# Mutating a minibinder against a Methylobacterium carrier domain

The starting design is a 64-residue, three-helix minibinder that sets all of its helices against a carrier domain-containing protein from an unclassified Methylobacterium. The structures and binding changes described here are computational predictions, not experimental observations.

Target sequence: MSTPSKIEDATHDSVVAFLIETLQPYRTEAGEPLSAATTIEAVGIDSFDFVEILFKIEDHYGIDLDFNANLKFTDLKTIGDLAGEIASFKTRKIAA

Starting binder: SEEEEEILAALERIFSIEDLFRALERAAEELRREGGRDERARRRYQRMLKIFAAGLKAKLEAAQ

Predicted complex (target, then binder):
């Protein structure tokens, strides 16, 4: 039931669960429960905290998220979209 | 520049330039406070700088 710590074992659902758990302490106001459908904008975090969360993701999965190759801002609408981008990292790394 | 415009539009949708600027200032101050020796603080500053530069380009191009 715990989230995996290695990217090779990550599923989309496990990444979503990790993101929701990780985002909770950074919310500035109470709101509706977070879900995969929650927009990143609606989470209510600032960009400094967003970058901190990216570092926590990197530490948890042992990956390096670099905006020039791995994370497409044009596709980031929801927590689910972010999880999909993170999960796709293992596919790119394995296929290389 | 069409690829850049898409990236910049996405950043403006998520975070305002004022928010990005304040975040960059916080990252820079944190790095200064540690004397430039904290690798995590350096990486945070570098990442914030990239994001801020993309957001600033979007604001400048929208002002044309």
């Amino acid at each position: 039931m715990s989230t995996p710590s290695k990217i090779e074992d990550a599923t989309h659902d496990s990444v979503v669960a990790f993101l929701i758990e990780t985002l909770q302490p950074y919310r500035t106001e109470a709101g509706e429960p977070l879900s995969a459908a929650t927009t990143i904008e609606a989470v209510g975090i600032d960009s400094f905290d967003f970058v901190e969360i990216l570092f926590k993701i990197e530490d948890h999965y042992g990956i390096d998220l670099d905006f020039n190759a791995n994370l497409k801002f044009t596709d980031l609408k929801t927590i689910g979209d972010l999880a999909g981008e993170i999960a796709s990292f293992k596919t790119r790394k394995i296929a290389a | 520049s069409e690829e850049e415009e898409e990236i910049l539009a996405a950043l403006e949708r998520i975070f305002s330039i004022e928010d990005l600027f304040r975040a960059l200032e916080r990252a820079a101050e944190e790095l200064r406070r540690e004397g430039g020796r904290d690798e995590r603080a350096r990486r945070r500053y570098q990442r914030m700088l990239k994001i801020f530069a993309a957001g600033l380009k979007a604001k400048l191009e929208a002002a044309q």

In binder helix 1, I7, A10 and L11 rest on target F73. Helix 2 covers target D46, S47 and F48. Helix 3 lies across target V51 and F55, and its arginines pair with the surrounding acids.

## Helix 2 and the surface around target F48

Design 1 combines I14->F, D19->Q and R26->Y. Originally, binder I14 grazes target I40, D19 hydrogen-bonds to target S47, and R26 forms a salt bridge with target D46 while lying on F48. Predicted affinity falls, and no reliable bound arrangement emerges. Disrupted polar contacts on helix 2 are a possible cause.

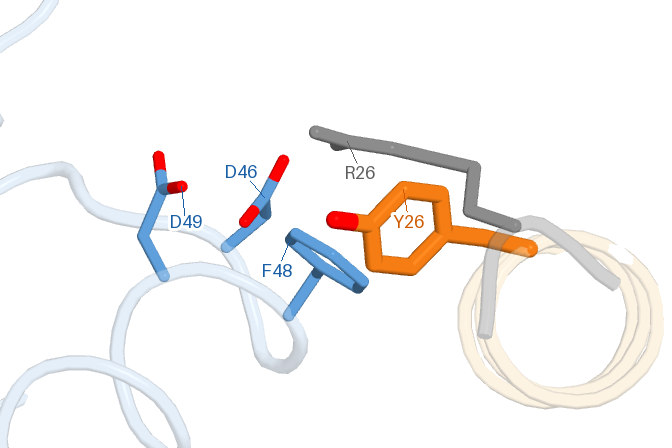
R26->Y overlaid on the parent's pose near target D46, F48 and D49, with the old side chain gray, the new one orange and target residues blue. The close-ups each come from a single predicted structure, whose polar contacts are dashed; the description keeps to bonds found in a majority of the models.

Design 2 makes A23->G, where alanine touches target S47 and F48, and R26->E, at the arginine paired with target D46. It comes out behind in the prediction and cannot be placed with confidence. Glutamate probably repels the target aspartate, while glycine may loosen the helix.

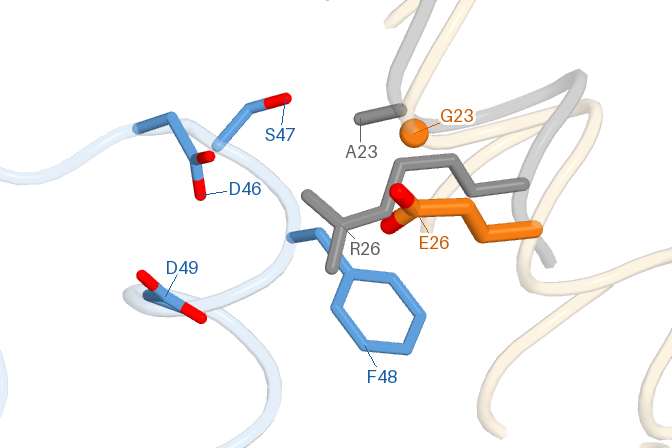
R26->E and A23->G beside target D46, S47, F48 and D49.

Design 3 carries E5->P, at a loop position with no lasting target contact, and E30->R, where glutamate only brushes target F48. Computed binding goes up sharply, and this design becomes the parent. Binder R30 lies against target F48 and forms a salt bridge with E52; binder E6 also gains target L71 and K72, and L11 gains target F50. A positive charge plausibly suits this acidic edge, although the proline may contribute too.

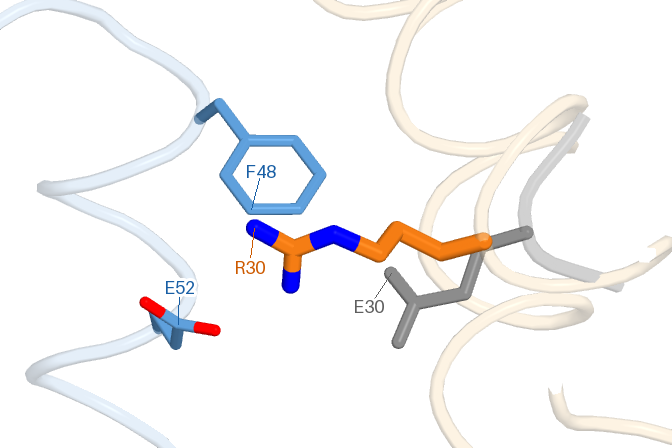
E30->R with target F48 and E52.

## The hydrophobic face and its acidic rim

Design 4 introduces L11->F, R47->F and F52->A. In the parent, L11 touches target F50, R47 pairs with target E58, and F52 covers target S47, F48 and V51. The set is predicted to be harmful. Both new phenylalanines reach target V51, but the salt bridge disappears and binder A52 makes no stable contact. The added packing apparently cannot repay those losses.

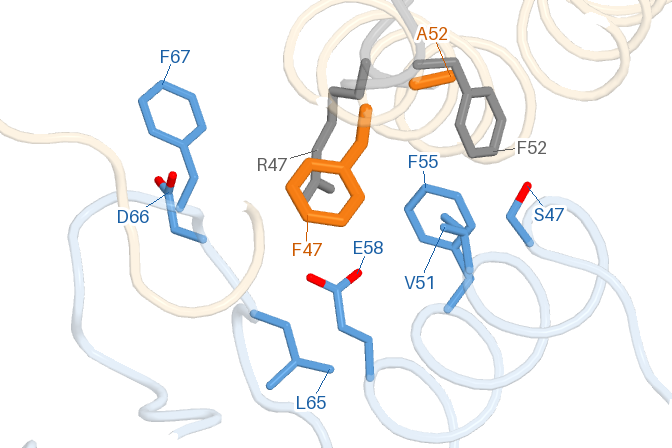
R47->F and F52->A near target S47, V51, F55, E58 and F67.

Design 5 makes P5->T, R26->D and Y45->M. Binder P5 has no steady partner, Y45 skims target F48 and E52, and R26 now pairs with target D46 and D49. Predicted affinity falls steeply. Binder D26 still touches target F48 but loses the salt bridges, and neither T5 nor M45 engages. Repulsion from the target aspartates is the likely reason.

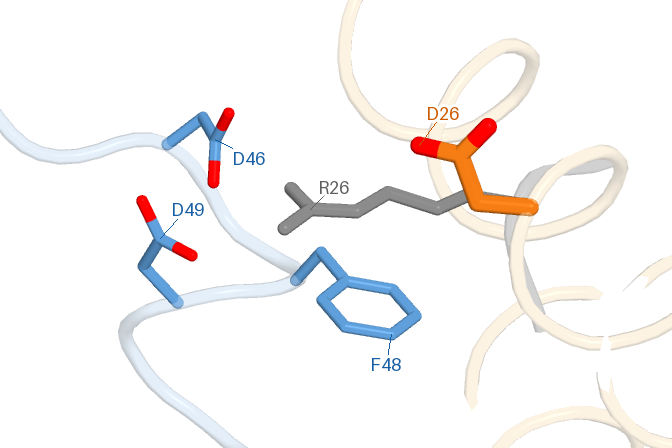
R26->D among target D46, F48 and D49.

Design 6 pairs E6->F, where glutamate lies along target L71, K72 and F73, with F52->M, at the ring covering target S47, F48 and V51. The pair is predicted to be harmless but brings no clear gain, so the parent stays. Binder F6 reaches target L54, L65, L82 and E85, while M52 gives up target F48 and L11 leaves target F50. Gains and losses may cancel.

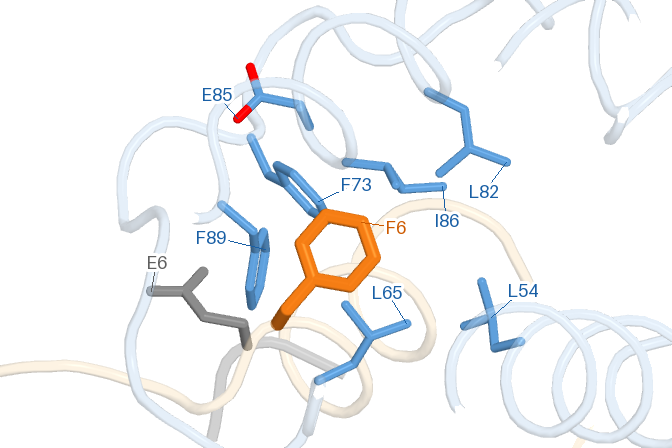
E6->F near target L54, L65, L82 and E85, with the parent overlaid on the new pose.

Design 7 contains R26->V, at the partner of target D46 and D49, and M48->F, where methionine spans target F48, V51, E52 and F55. Computed binding goes down sharply, with no dependable pose to inspect. Valine cannot form salt bridges, and a rigid ring may fit less well than flexible methionine.

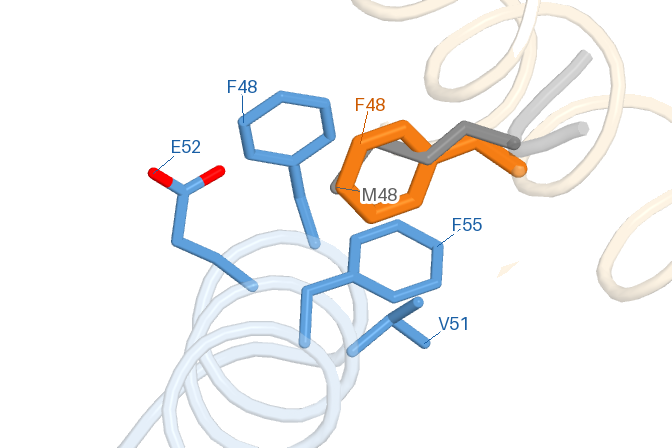
M48->F with target F48, V51, E52 and F55.

Design 8 changes that same methionine by M48->W and adds R30->M, at the arginine paired with target E52. Predicted affinity falls. Binder M30 keeps target F48 but has no salt bridge, and W48 touches only target V51 and F55. Either the missing charge or the narrower packing could be responsible.

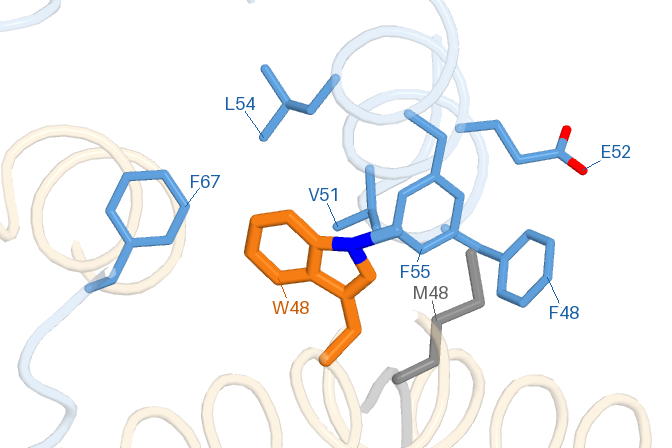
M48->W amid target F48, V51, E52 and F55.

## Helix 1 and the target loops

Design 9 combines P5->M, L11->W and I14->V. Binder P5 lacks a regular contact, L11 meets target F50, and I14 leans on target I40 and E41. The design comes out far behind in the prediction. Binder W11 touches target F50 and V51, but V14 scarcely reaches target E41, and E6 loses target L71 and K72. The bulky tryptophan may unseat helix 1 while valine leaves a gap.

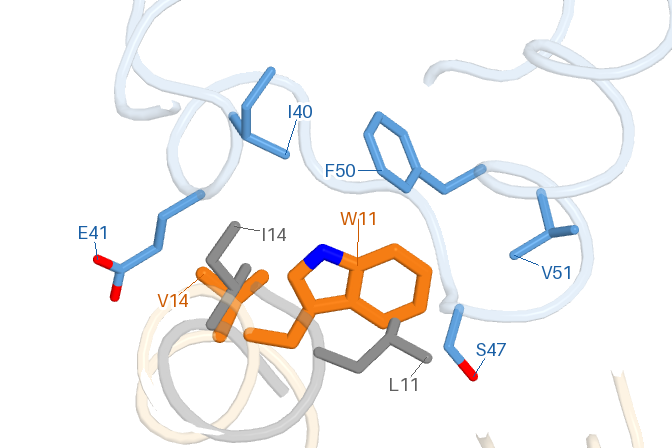
L11->W and I14->V near target I40, E41, F50 and V51.

Design 10 makes E2->P, E6->A and I14->F. Binder E2 has no stable contact, E6 lies along target L71, K72 and F73, and I14 meets target I40 and E41. Predicted affinity rises, and all three mutations pass into the new parent. Binder F14 extends to target L76, A6 retains target L71 and F73, and P2 stays unengaged. Binder I7 and A10 gain target L65 and F50, respectively, suggesting that helix 1 settles more snugly against nonpolar surface.

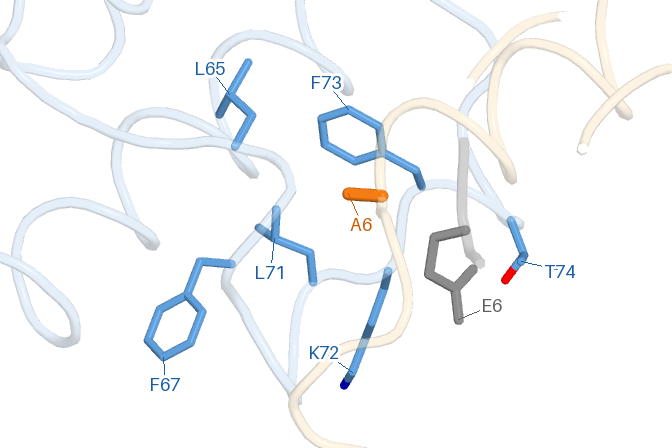
E6->A beside target L71, K72 and F73.

Design 11 introduces I7->Y, A9->Y and R13->Y. Binder I7 touches target L54, L65 and D66, A9 grazes target F73 and T74, and R13 hydrogen-bonds to the target backbone at T74 and L76. Computed binding goes down. Binder Y7 keeps the same neighbors and Y9 rests on target F73, but Y13 loses the hydrogen bonds and R30 parts from target E52. These polar losses probably outweigh the extra aromatic surface.

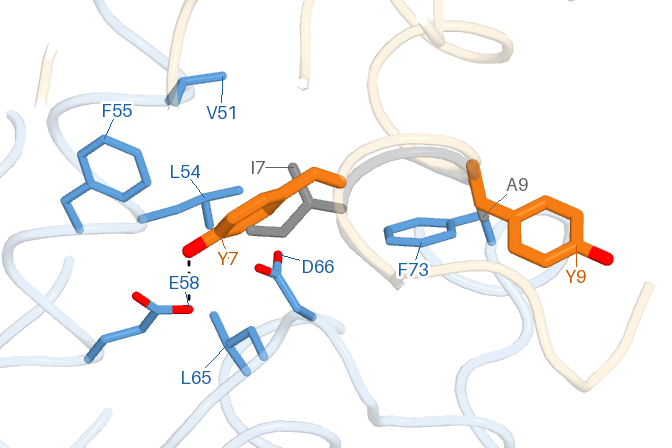
I7->Y and A9->Y with target L54, L65, D66 and F73.

Design 12 replaces the arginine bonded to that backbone, R13->P, and the one paired with target D46 and D49, R26->H. Together they are predicted to be harmful. Binder P13 merely brushes target E41, and H26 keeps only target F48. Proline may distort helix 1, and a mostly neutral histidine is likely a poor partner for acids.

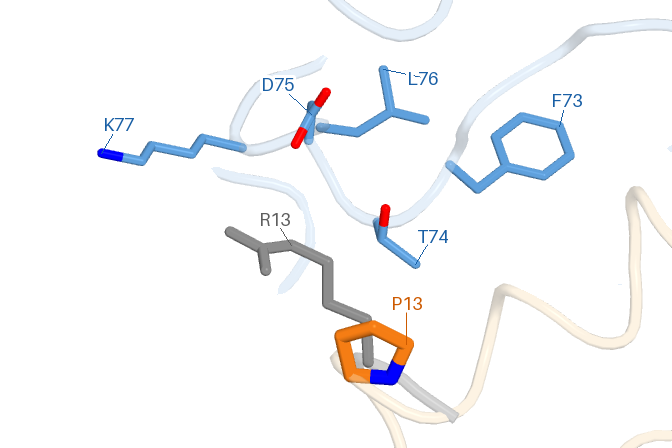
R13->P alongside the target loop from F73 to K77.

Design 13 makes A10->L, where alanine touches target F50 and F73, and R13->H, at the arginine bonded to target T74 and L76. It comes out ahead in the prediction and becomes the parent. Binder L10 additionally reaches target L54 and L82. H13 lies against target F73 and L76, keeping the hydrogen bond to the latter, and binder A6 gains backbone hydrogen bonds to target L65 and F67. Leucine plausibly fills hydrophobic space that alanine leaves empty, though neither mutation is tested alone.

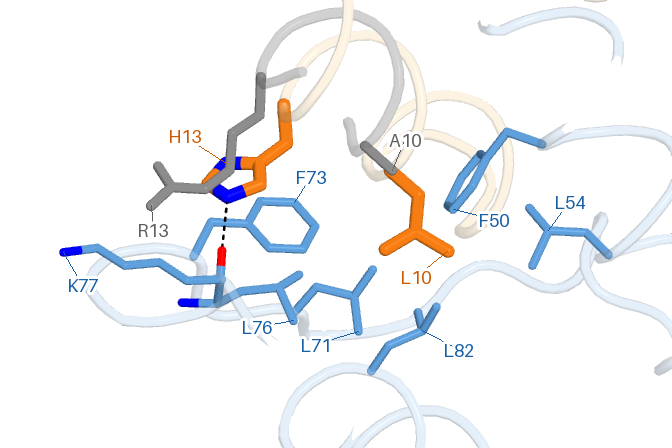
A10->L and R13->H among target F50, L54, F73, L76 and L82.

## The binder's N-terminal segment and the helices beside it

Design 14 carries E3->D, R44->K and M48->A. Binder E3 contacts target N68, R44 rests on target F55, and M48 spans target F48, V51 and F55. Predicted affinity falls. Binder D3 disengages, K44 and A48 touch only target F55, and A6 loses its bond to target F67. The shorter side chains probably cover too little of the target.

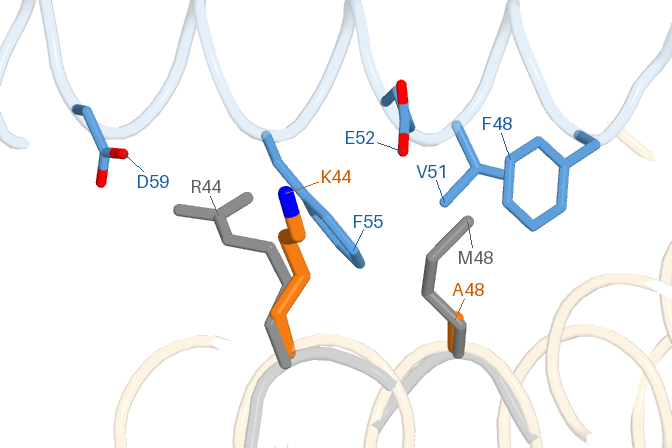
M48->A and R44->K near target F48, V51 and F55.

Design 15 combines P5->Q, A9->M and H13->S. In this parent, P5 touches target D66, A9 touches target F73, and H13 holds target F73 and L76. Computed binding drops a long way. None of the replacements keeps a steady contact, and binder A6 loses its backbone pairing. Serine may be too short to reach, and proline may have helped position the start of helix 1.

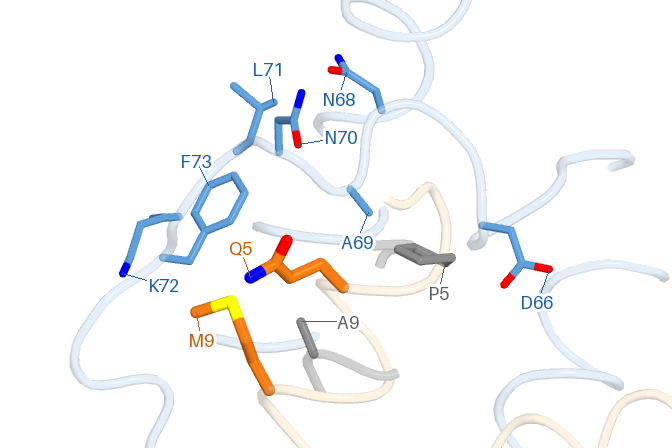
P5->Q and A9->M beside target D66, N68 and F73.

Design 16 pairs A9->D, next to target F73, with F52->I, at the ring over target S47, F48 and V51. The combination is predicted to be very harmful. Binder D9 hardly meets target F73, I52 loses contact, and A6 no longer bonds to target L65. A charge probably suits the aromatic neighbor poorly, and isoleucine seems to lack phenylalanine's reach.

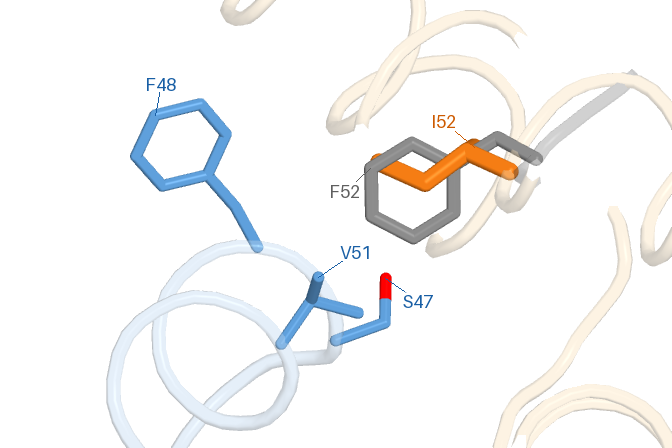
F52->I with target S47, F48 and V51.

Design 17 makes I7->N, where isoleucine sits against target L54, F55 and L65, and D19->Q, where aspartate hydrogen-bonds to target S47. Predicted affinity falls greatly. The binder shifts, leaving N7 just skimming target D66 and F67, Q19 without a partner and A6 without its backbone pairing. The binder probably loses a hydrophobic anchor and a polar one at once.

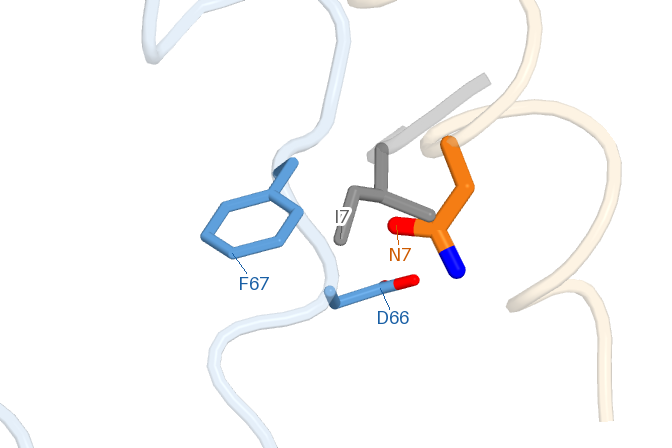
I7->N near target D66 and F67, with the parent overlaid on the new pose.

## The interface as a whole

Design 13 is the best overall, with predicted affinity far above that of the start. It carries E2->P, E5->P, E6->A, A10->L, R13->H, I14->F and E30->R, and its interface is modelled with confidence.

Final binder: SPEEPAILALLEHFFSIEDLFRALERAAERLRREGGRDERARRRYQRMLKIFAAGLKAKLEAAQ

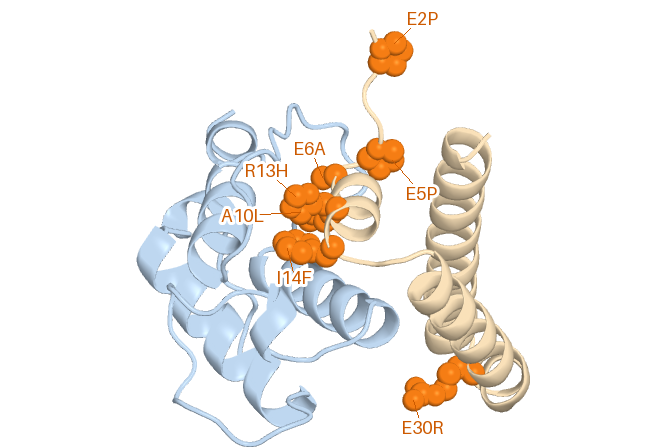
The final complex, with the target pale blue, the binder pale orange and side chains that differ from the start as orange spheres.

Because the mutations come in groups, preferences at single positions are inferences. The predictions favor a nonpolar face on binder helix 1, with I7, L10, L11 and F14 covering target I40, F50, V51, L54, L65, L76 and L82. They also favor backbone pairing from a small A6 to target L65 and F67, proline just before it, and a side chain at binder position 13 that can hydrogen-bond to the backbone of target L76. On helix 3, flexible M48 and aromatic F52 suit the patch formed by target F48, V51 and F55.

Around this center, the favored binder keeps D19 bonded to target S47 and presents arginines to the acidic rim: R26 to target D46 and D49, R47 to target E58 and D66, and R30 over target F48. Every design that replaces binder R26 or D19 loses predicted affinity. The predictions also argue against aromatic bulk at binder positions 11 and 48, shorter side chains at 14 and 48, alanine or isoleucine at 52, and small polar or acidic residues at 7 and 9.